# Fitting a helical minibinder to an adelgid kelch-like protein

An aspartate stood out in this site, its negative charge carried on a strand beside a largely helical surface rich in nonpolar side chains. The target was kelch-like protein 41a isoform X1 from Adelges cooleyi, or possibly a single domain of it, and its partner was an 88-residue minibinder. All structures and binding outcomes here were computational predictions, not experimental measurements.

Target sequence: MNNRSSLNREDAFIQRSIRMNEMRKYALCSTKPSLRNELVDFVLFNDNGDQVWGHLIVMASSCPAILELAESGSIERRLLLRNISAETLEQIVNSMYTGELHLTRDNVNNILTGAFELRMLHLQTRCLDFLENNFNVNREDLIRRCLG

Starting binder sequence: MRRFTREDREKLLRLLIRRASEFRDEDEEAYDFLIELFRRIVEIEDPKEIDRIATRDFVRHIIYSDIPDSLIDAILEIYFQLLRIFRE

A model of the two together, with the target as the first chain:
């Protein structure tokens, strides 16, 4: 009932953000690749003060945490992420534009942590799949650790 | 800071009309969306309200509506024009 509706809404949100990122990649590649860094209006930062800038309309379509800020009527155009390196932050934000993120043994745990903090379900699933396929780990234990 | 001038409004409205005309006989929902946005902008006198509504409406429309790539492109062009007006 309510749970089924919530899951369907989240799935639709994830699929639309993936579709939009793929189409935006095509448009940006064919018209103006420099637009990634032009007229930026939203910033993610970490505890060290490292910043990665982007565009609210792109980031909100990929990231429920950012969408909630936009929908709340908040004038806040910044979001703090704890315990995330500058490199991880940049990788996640760039993936919102390209739809691509290369998981490695060295980055997957950091990416997973960020994906949980940002509630990026598709990225969480990719990280969990990678960990299960490349390590002898239990998905449920990984999820419990990230929610912990 | 730069104020929202009559010339800025006219440029934005001309862009909206031009992009909307591309959908008139091809995609009624896209046409209706852009024309309704035009009508709201014509009636609003406070430039901060225009920026807030356009930004919020664009984000919601992209996320919650099944819209074609051509409408996404139009929305992005209008969005960047708004950023140029209010962020420069």
């Amino acid at each position: 009932m309510n749970n089924r509706s919530s899951l369907n809404r989240e799935d639709a949100f994830i699929q639309r953000s993936i579709r939009m990122n793929e189409m935006r990649k095509y448009a940006l590649c064919s018209t103006k690749p420099s637009l990634r860094n032009e007229l930026v209006d939203f910033v993610l930062f970490n505890d060290n003060g490292d910043q990665v800038w982007g565009h609210l309309i792109v980031m909100a379509s990929s990231c429920p945490a950012i969408l909630e800020l936009a929908e709340s009527g908040s004038i806040e155009r910044r979001l703090l992420l704890r315990n995330i390196s500058a490199e991880t932050l940049e990788q996640i934000v760039n993936s919102m534009y390209t739809g691509e993120l290369h998981l490695t043994r060295d980055n997957v745990n950091n990416i997973l942590t960020g994906a949980f903090e940002l509630r990026m379900l598709h990225l969480q699933t990719r990280c969990l799949d990678f960990l299960e396929n490349n390590f002898n780990v239990n998905r449920e234990d990984l999820i419990r650790r990230c929610l912990g | 800071m730069r104020r929202f001038t009559r010339e800025d409004r006219e440029k934005l409205l001309r862009l909206l009309i031009r992009r909307a005309s591309e959908f008139r006989d091809e995609d009624e929902e896209a046409y209706d969306f852009l024309i309704e946005l035009f009508r709201r902008i014509v009636e609003i006198e406070d430039p901060k309200e225009i920026d807030r509504i356009a930004t919020r409406d664009f984000v919601r429309h992209i996320i919650y509506s099944d819209i074609p790539d051509s409408l996404i492109d139009a929305i992005l062009e209008i969005y960047f024009q708004l950023l140029r007006i209010f962020r420069e």

The starting binder engaged the target mainly through helices 3 and 4. Its Val59, Ile62, Leu76 and Tyr79 gathered around target Ile57, and Tyr79 also hydrogen-bonded to the aspartate, target Asp41. Binder Arg56, Arg60 and Tyr64 made polar contacts with target Glu71, while the loop between the helices met target Arg16 and Arg19. Each trial began from the best design so far.

## Trial 1: Tyr79Leu/Leu83Ser

Tyr79Leu/Leu83Ser, both in helix 4, was expected to reduce affinity and was not kept. Leucine lacked the hydroxyl that Tyr79 had offered target Asp41, and serine was much smaller than the Leu83 that had rested against target Leu39 and Asp41. The variant had no reliable pose, and either loss could have been responsible.

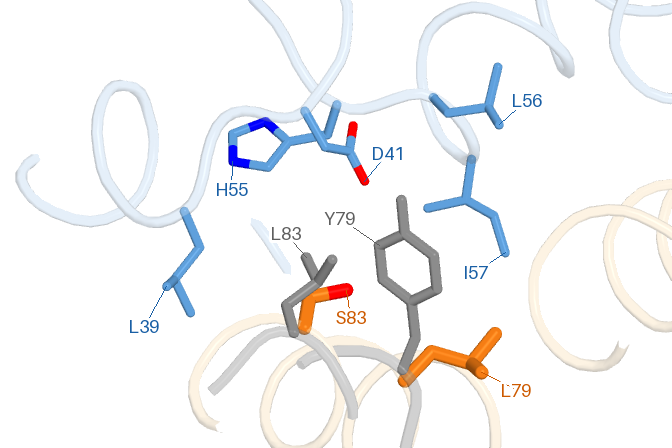
Tyr79Leu/Leu83Ser, with old side chains in gray, new ones in orange, and target Leu39, Asp41, His55, Leu56 and Ile57 in blue. In every panel, a dashed line is a polar contact in that particular model; the text counts only contacts that most of the models share.

## Trial 2: Leu76Pro/Leu83Arg

Leu76Pro/Leu83Arg was also expected to reduce affinity, so the starting design stood. Leu76 had touched target Ile57, and Leu83 target Leu39 and Asp41, but their replacements could not be placed with confidence. Proline cannot donate a backbone hydrogen bond and may have distorted helix 4, hiding any benefit of an arginine near the aspartate.

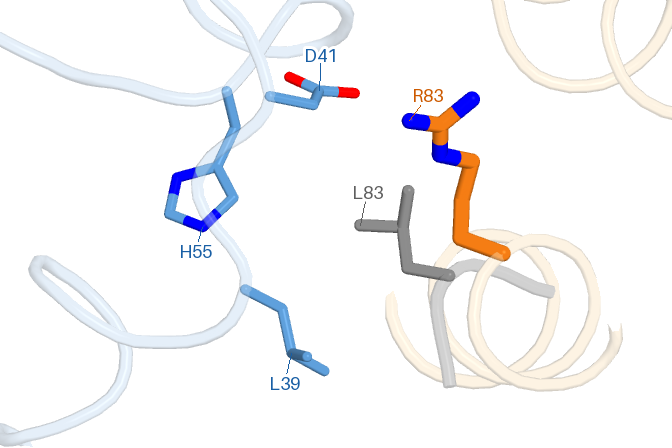
Leu83Arg, overlaid on the earlier design's pose, with target Leu39, Asp41 and His55.

## Trial 3: Ile63Val/Leu83Lys

Ile63Val/Leu83Lys was expected to enhance affinity, and both mutations were carried forward. Lys83 preserved the packing against target Leu39 and Asp41 and added a salt bridge to Asp41. A hydrocarbon stem with a positive tip plausibly suited this mixed surface.

In helix 3, Val63 touched target Arg16 and Leu67, giving up the isoleucine's backbone hydrogen bond to Arg16 and its contacts with target Ala60 and Ser61. Binder Val59 now reached Ala60, and binder Arg87 reached Leu39. The salt bridge offered an explanation for the gain, but neither mutation was tried alone.

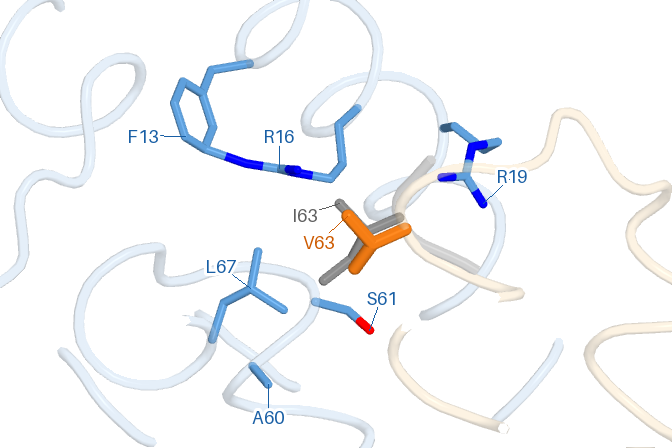
Ile63Val among target Phe13, Arg16, Arg19, Ala60, Ser61 and Leu67.

## Trial 4: Arg60Pro/Tyr79Lys

With Arg60Pro/Tyr79Lys, a large reduction in affinity was expected, and the pair was dropped. Arg60 had only grazed target Glu71, whereas Tyr79 had bonded to target Asp41 and lain against His55 and Ile57. No dependable complex emerged. Proline may have disrupted helix 3, and lysine, though opposite in charge to the aspartate, offered no ring for packing.

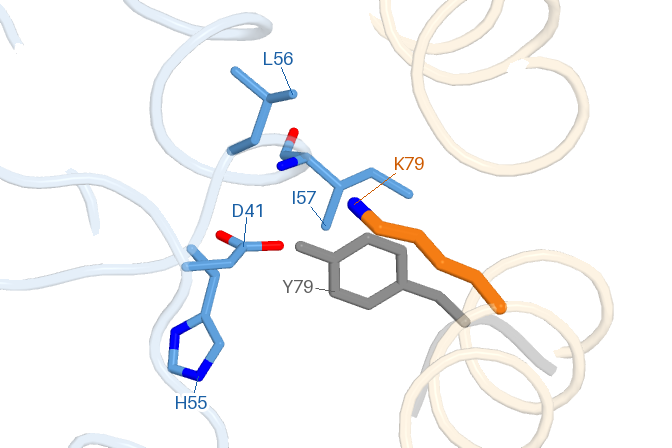
Tyr79Lys, superimposed on the earlier design's pose, with target Asp41, His55, Leu56 and Ile57.

## Trial 5: Val59Thr/Asp69Pro

Val59Thr/Asp69Pro was expected to enhance affinity and joined the best design so far. Val59 had packed against target Ile57 and Ala60; threonine only brushed these and target Leu67 and Ala70. Asp69 had touched target Tyr26, while proline had no lasting partner. Binder Phe80 gained target Leu39, but binder Asp73 lost Tyr26 and binder Leu76 lost Ile57.

These contacts did not explain the improvement. Position 69 lay at the start of helix 4, where proline is often well tolerated, so an effect on the binder's own structure was possible.

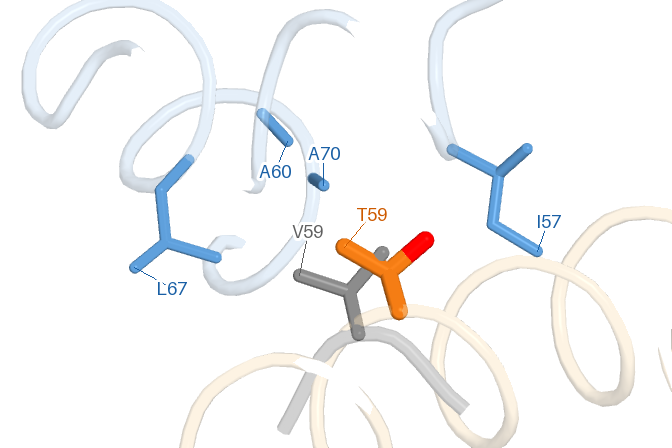
Val59Thr beside target Ile57, Ala60, Leu67 and Ala70.

## Trial 6: Thr55Asn/Asp66Glu

Thr55Asn/Asp66Glu was expected to reduce affinity sharply and was discarded. Thr55 in helix 3 had made only glancing contact with target Leu56, and Asp66 in the loop had made none that persisted. The variant lacked a well-defined pose, a result these sparse contacts could not account for.

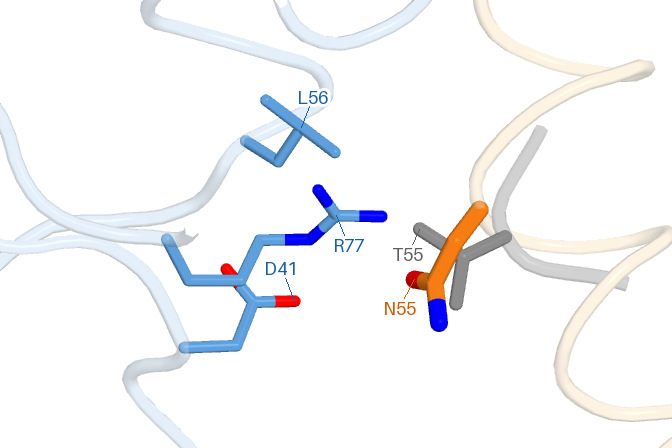
Thr55Asn near target Asp41, Leu56 and Arg77.

## Trial 7: Tyr79Glu/Lys83His

Tyr79Glu/Lys83His was expected to reduce affinity greatly, and neither mutation was retained. The pair removed both the tyrosine that hydrogen-bonded to target Asp41 and the lysine that formed a salt bridge with it. No trustworthy pose was found, but glutamate probably repelled the aspartate, and a mostly neutral histidine would have compensated poorly.

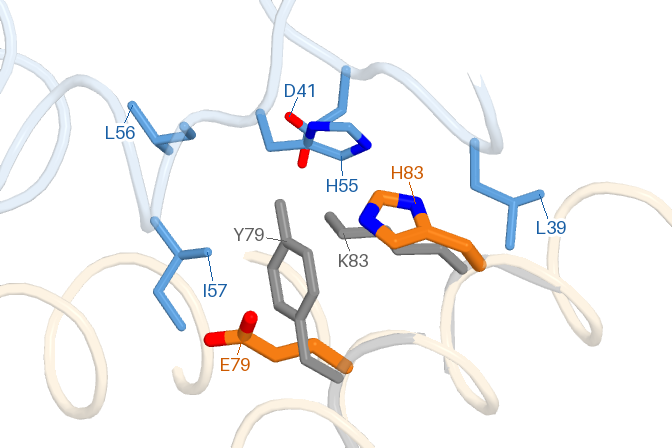
Tyr79Glu/Lys83His, overlaid on the earlier design's pose, with target Leu39, Asp41, His55, Leu56 and Ile57.

## Trial 8: Leu13Met/Arg60Val

Leu13Met/Arg60Val was expected to enhance affinity and was adopted. Position 13 in helix 1 made no steady contact before or after, and Val60 packed against target Glu71 as arginine had. The gains lay elsewhere: binder Arg56 hydrogen-bonded to the Glu71 backbone, binder Thr59 met target Ala70, and binder Leu76 recovered target Ile57. A compact valine may have let helix 3 settle better, although a contribution from the methionine could not be excluded.

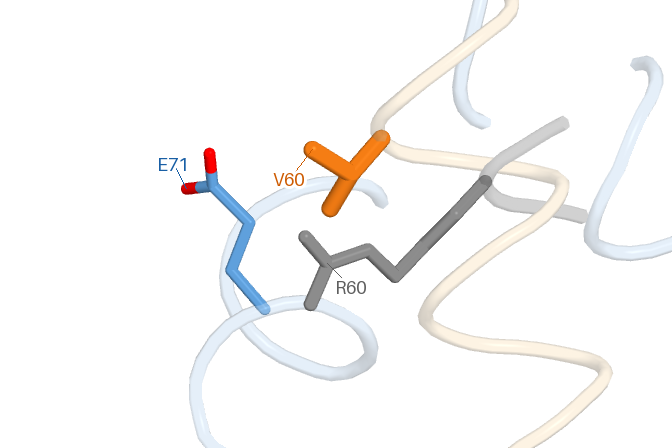
Arg60Val next to target Glu71.

## Trial 9: Arg56Lys/Tyr64Gly/Leu76Ile/Arg87Lys

Together, Arg56Lys/Tyr64Gly/Leu76Ile/Arg87Lys was expected to reduce affinity greatly, and it was set aside. Arg56 had engaged target Ala70 and Glu71, Leu76 target Tyr26 and Ile57, and Arg87 target Leu39. The most drastic change was at Tyr64, which had covered target Leu67 and hydrogen-bonded to Glu71. Glycine removed that side chain and may have loosened helix 3, but without a reliable pose the blame could not be apportioned.

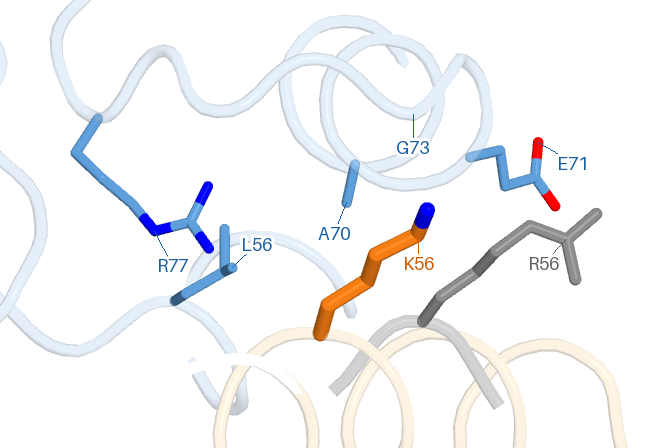
Arg56Lys among target Leu56, Ala70, Glu71, Gly73 and Arg77.

## Trial 10: Ile62Leu/Ile78Ala

For Ile62Leu/Ile78Ala, the expected reduction in affinity was large, and both isoleucines stayed. Ile62 had fitted against target Met23 and Ile57, while Ile78 had no regular target partner. The variant could not be placed convincingly. Moving the branch point at position 62 may have spoiled a close fit, or alanine may have weakened the binder's own packing around helix 4.

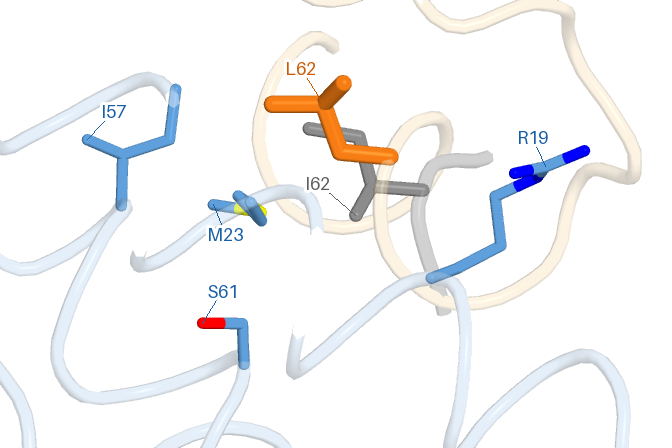
Ile62Leu with target Arg19, Met23, Ile57 and Ser61.

## Trial 11: Phe58Tyr/Glu77Tyr

Phe58Tyr/Glu77Tyr was expected to reduce affinity severely and went no further. Phe58 in helix 3 had leaned on target Ile57, whereas Glu77 in helix 4 had made no consistent contact. The placement of the variant was uncertain. An added hydroxyl at position 58 might have been costly in nonpolar surroundings, though its effect was not separated from that of the other tyrosine.

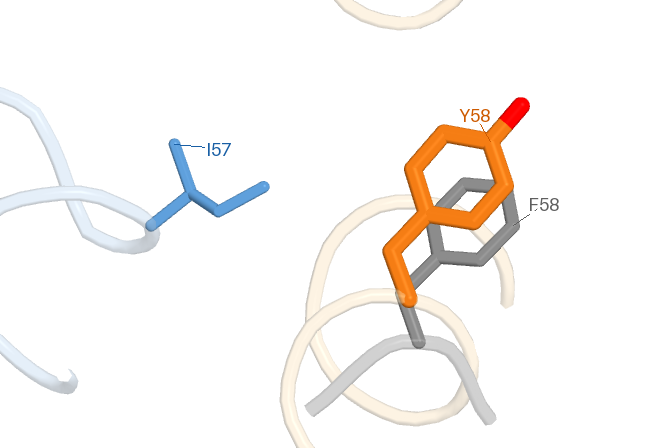
Phe58Tyr beside target Ile57.

## Trial 12: Arg52Asn/Arg56Asn/Tyr64Lys/Ser65Gly

With Arg52Asn/Arg56Asn/Tyr64Lys/Ser65Gly, enhanced affinity was expected, and all four mutations were carried forward. Position 52 moved its contact from target Gly73 to Ile75. Asn56 still touched target Ala70, but exchanged the arginine's bond to the backbone of target Glu71 for hydrogen bonds to target Arg77 and the backbone of target Ser74. A short, neutral amide can both donate and accept hydrogen bonds, which probably suited this positively charged loop.

Lys64 kept the tyrosine's packing against target Leu67 and Glu71 and replaced its hydrogen bond to Glu71 with a salt bridge. Gly65, like serine, merely skimmed target Arg19. Binder Thr59, Val60 and Val63 gained contacts with target Ile57, Ala70 and Ala60, respectively, while binder Phe58 lost Ile57. The pattern suggested a better-seated helix 3, with no single mutation identifiable as the cause.

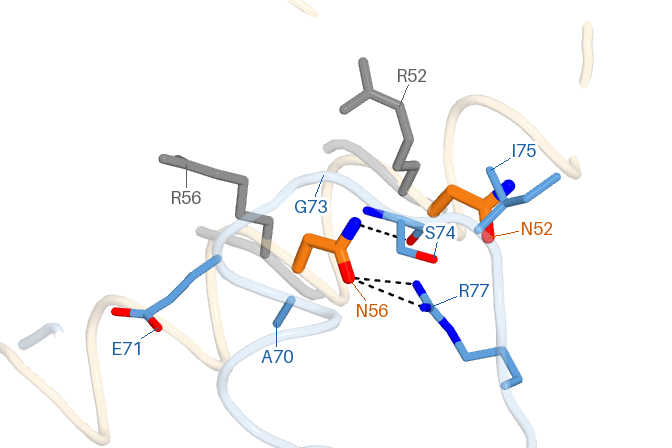
Arg52Asn/Arg56Asn with target Ala70, Glu71, Gly73, Ser74, Ile75 and Arg77.

## Trial 13: Leu12Ile/Ala54Phe

Leu12Ile/Ala54Phe was expected to reduce affinity and was not adopted. Neither position, in helices 1 and 3 respectively, held a contact with the target before or after. The interface therefore offered no explanation, although a bulky phenylalanine might have disturbed the binder's fold.

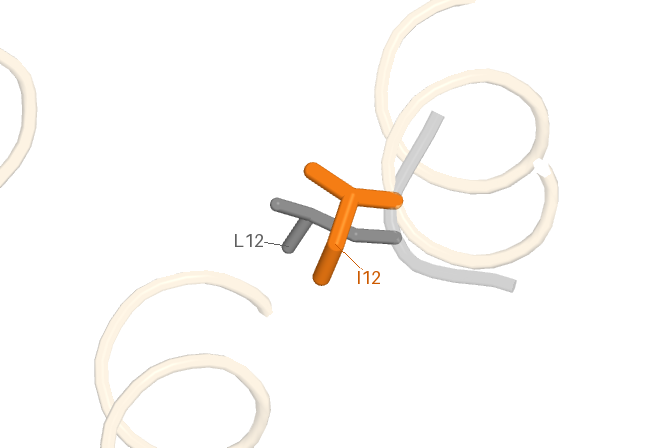
Leu12Ile, with no target residue close enough to be drawn.

## Trial 14: Arg40Lys/Ile50Leu

Arg40Lys/Ile50Leu was likewise expected to reduce affinity, leaving the best design so far unchanged. Neither the old nor the new side chains, in helices 2 and 3, steadily touched the target. Binder Tyr79 nevertheless lost a hydrogen bond to the backbone of target Leu56, suggesting that changes away from the interface had altered its alignment.

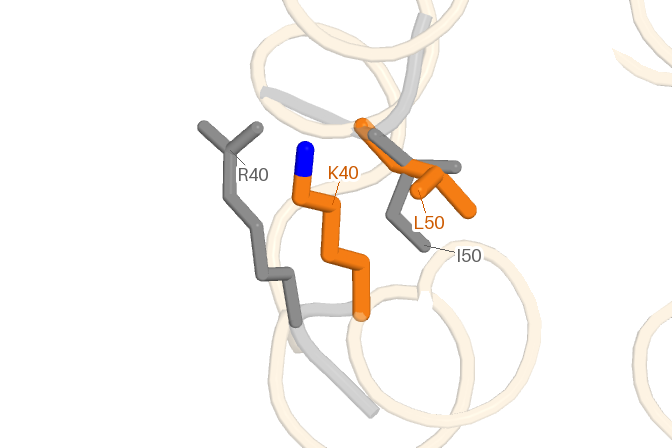
Arg40Lys/Ile50Leu, with no target residue within drawing range.

## Trial 15: Ile67Val/Tyr79Met

Ile67Val/Tyr79Met was expected to reduce affinity greatly and was rejected. Loop position 67 lacked a stable contact in either form. Met79 still packed against target Ile57, but the tyrosine's hydrogen bonds to target Asp41 and the backbone of target Leu56 disappeared, and the binder shifted. Nonpolar contact alone thus seemed insufficient at position 79, although the loop mutation may have contributed.

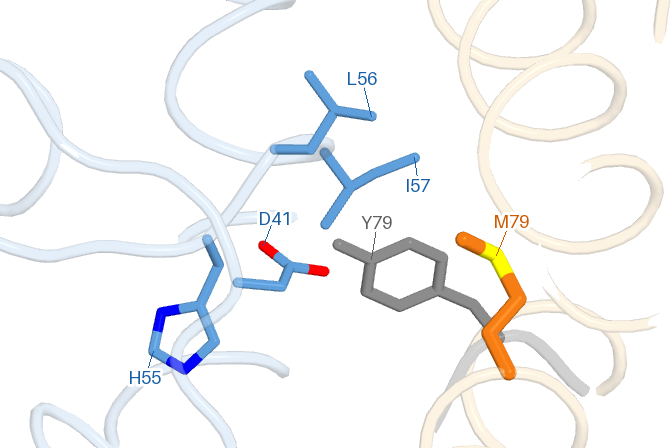
Tyr79Met with target Asp41, His55, Leu56 and Ile57.

## Trial 16: Lys64Glu/Ile67Pro/Leu76Arg/Glu88Pro

From Lys64Glu/Ile67Pro/Leu76Arg/Glu88Pro, a steep reduction in affinity was expected, and none of the mutations was kept. No credible pose resulted. Glu64 would have faced a like charge on target Glu71, the lysine's former partner, and Arg76 brought a charge where leucine had lain against target Tyr26 and Ile57. The prolines replaced loop residues with no firm contacts, but could have constrained the backbone.

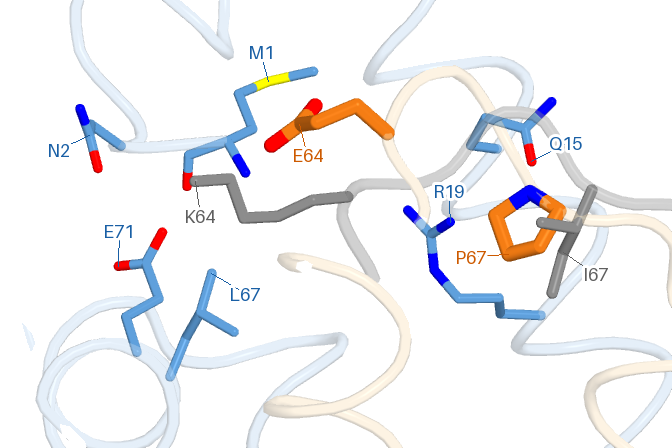
Lys64Glu/Ile67Pro, superimposed on the earlier design's pose, with target residues including Gln15, Arg19, Leu67 and Glu71.

## Trial 17: Pro69Leu/Glu88Ile

Pro69Leu/Glu88Ile was expected to leave affinity essentially unchanged and was not carried forward. Where the old residues had lacked steady partners, Leu69 touched target Ile18 and Glu22, and Ile88 touched target Asp41. Binder Tyr79 and Phe80 also gained target His55 and Tyr26, respectively. The extra contacts brought no evident advantage, perhaps because the new nonpolar side chains lay partly against acidic groups at the rim.

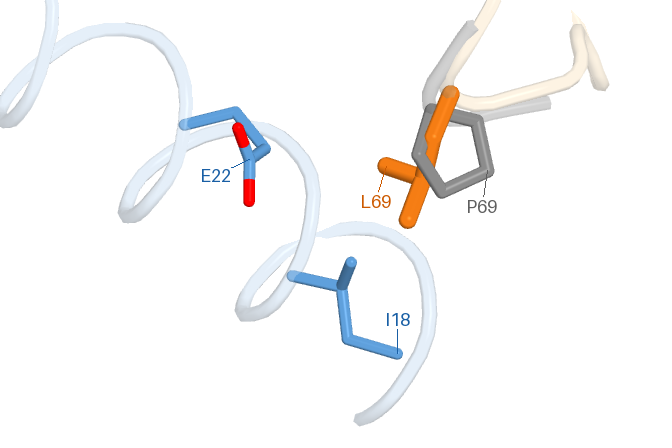
Pro69Leu beside target Ile18 and Glu22.

## Trial 18: Thr59Val/Val63Leu

Thr59Val/Val63Leu was expected to reduce affinity, so the earlier residues remained. Val59 touched target Leu56, Ile57 and Ala70, just as threonine had. Leu63 retained target Ala60, Ser61 and Leu67, adding contact with target Met20 and a backbone hydrogen bond to target Arg16, but binder Lys64 lost its packing on Leu67. The larger side chain may have displaced its neighbor, in keeping with the earlier gain when valine replaced isoleucine, though both comparisons involved a second mutation.

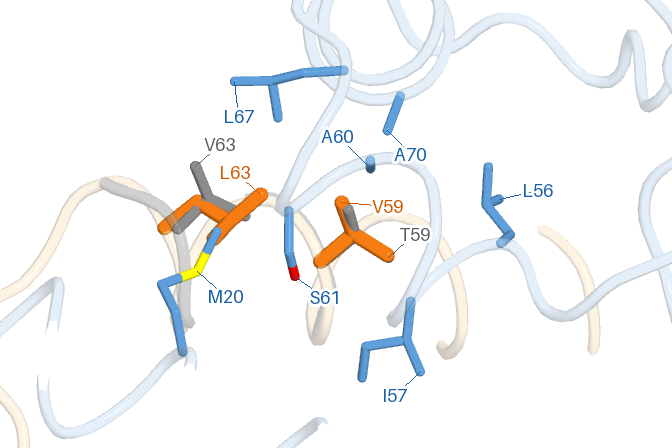
Thr59Val/Val63Leu among target Met20, Leu56, Ile57, Ala60, Ser61, Leu67 and Ala70.

## What the target wanted from a binder

The best design overall came from trial 12, and its accumulated mutations were expected to enhance affinity greatly over the start. They were Leu13Met/Arg52Asn/Arg56Asn/Val59Thr/Arg60Val/Ile63Val/Tyr64Lys/Ser65Gly/Asp69Pro/Leu83Lys.

Final binder sequence: MRRFTREDREKLMRLLIRRASEFRDEDEEAYDFLIELFRRIVEIEDPKEIDNIATNDFTVHIVKGDIPPSLIDAILEIYFQLKRIFRE

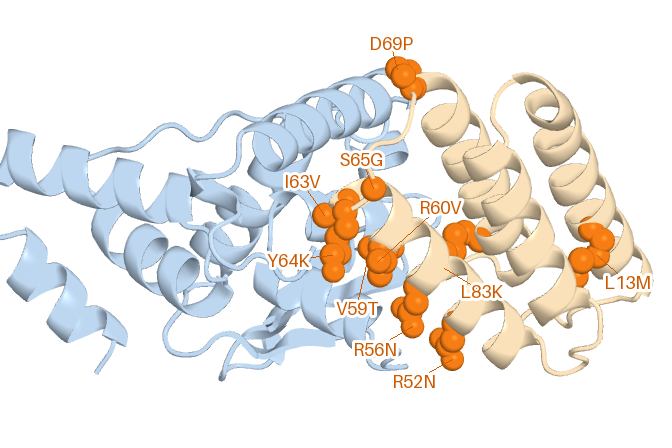
The whole final complex, with the target in pale blue, the binder in pale orange and side chains that differ from the start as orange spheres.

The predictions favored a snug, largely nonpolar center flanked by matched polar groups. In the confidently modelled final interface, binder Thr59, Ile62, Leu76 and Tyr79 surrounded target Ile57, and binder Phe80 covered target Leu28, Leu39 and His55. Position 79 appeared to need both ring and hydroxyl, since tyrosine also bonded to target Asp41 and the backbone of target Leu56, and every variant that replaced it fared worse.

On the flanks, the favored designs placed lysines at binder positions 83 and 64, each lying against a target leucine while pairing with target Asp41 or Glu71. Helix 3 did best with compact, branched residues at 59, 60 and 63, and with asparagines at 52 and 56 facing the target loop from Ser74 to Arg77.

The predictions disfavored variants with acidic residues at binder positions 64 or 79, prolines within the contacting helices at 60 or 76, or altered nonpolar side chains at 58, 62 and 76. Because mutations always came in groups, these preferences remained inferences, but they consistently pointed to preserving the fit around target Ile57 and meeting each flanking carboxylate with a positive charge.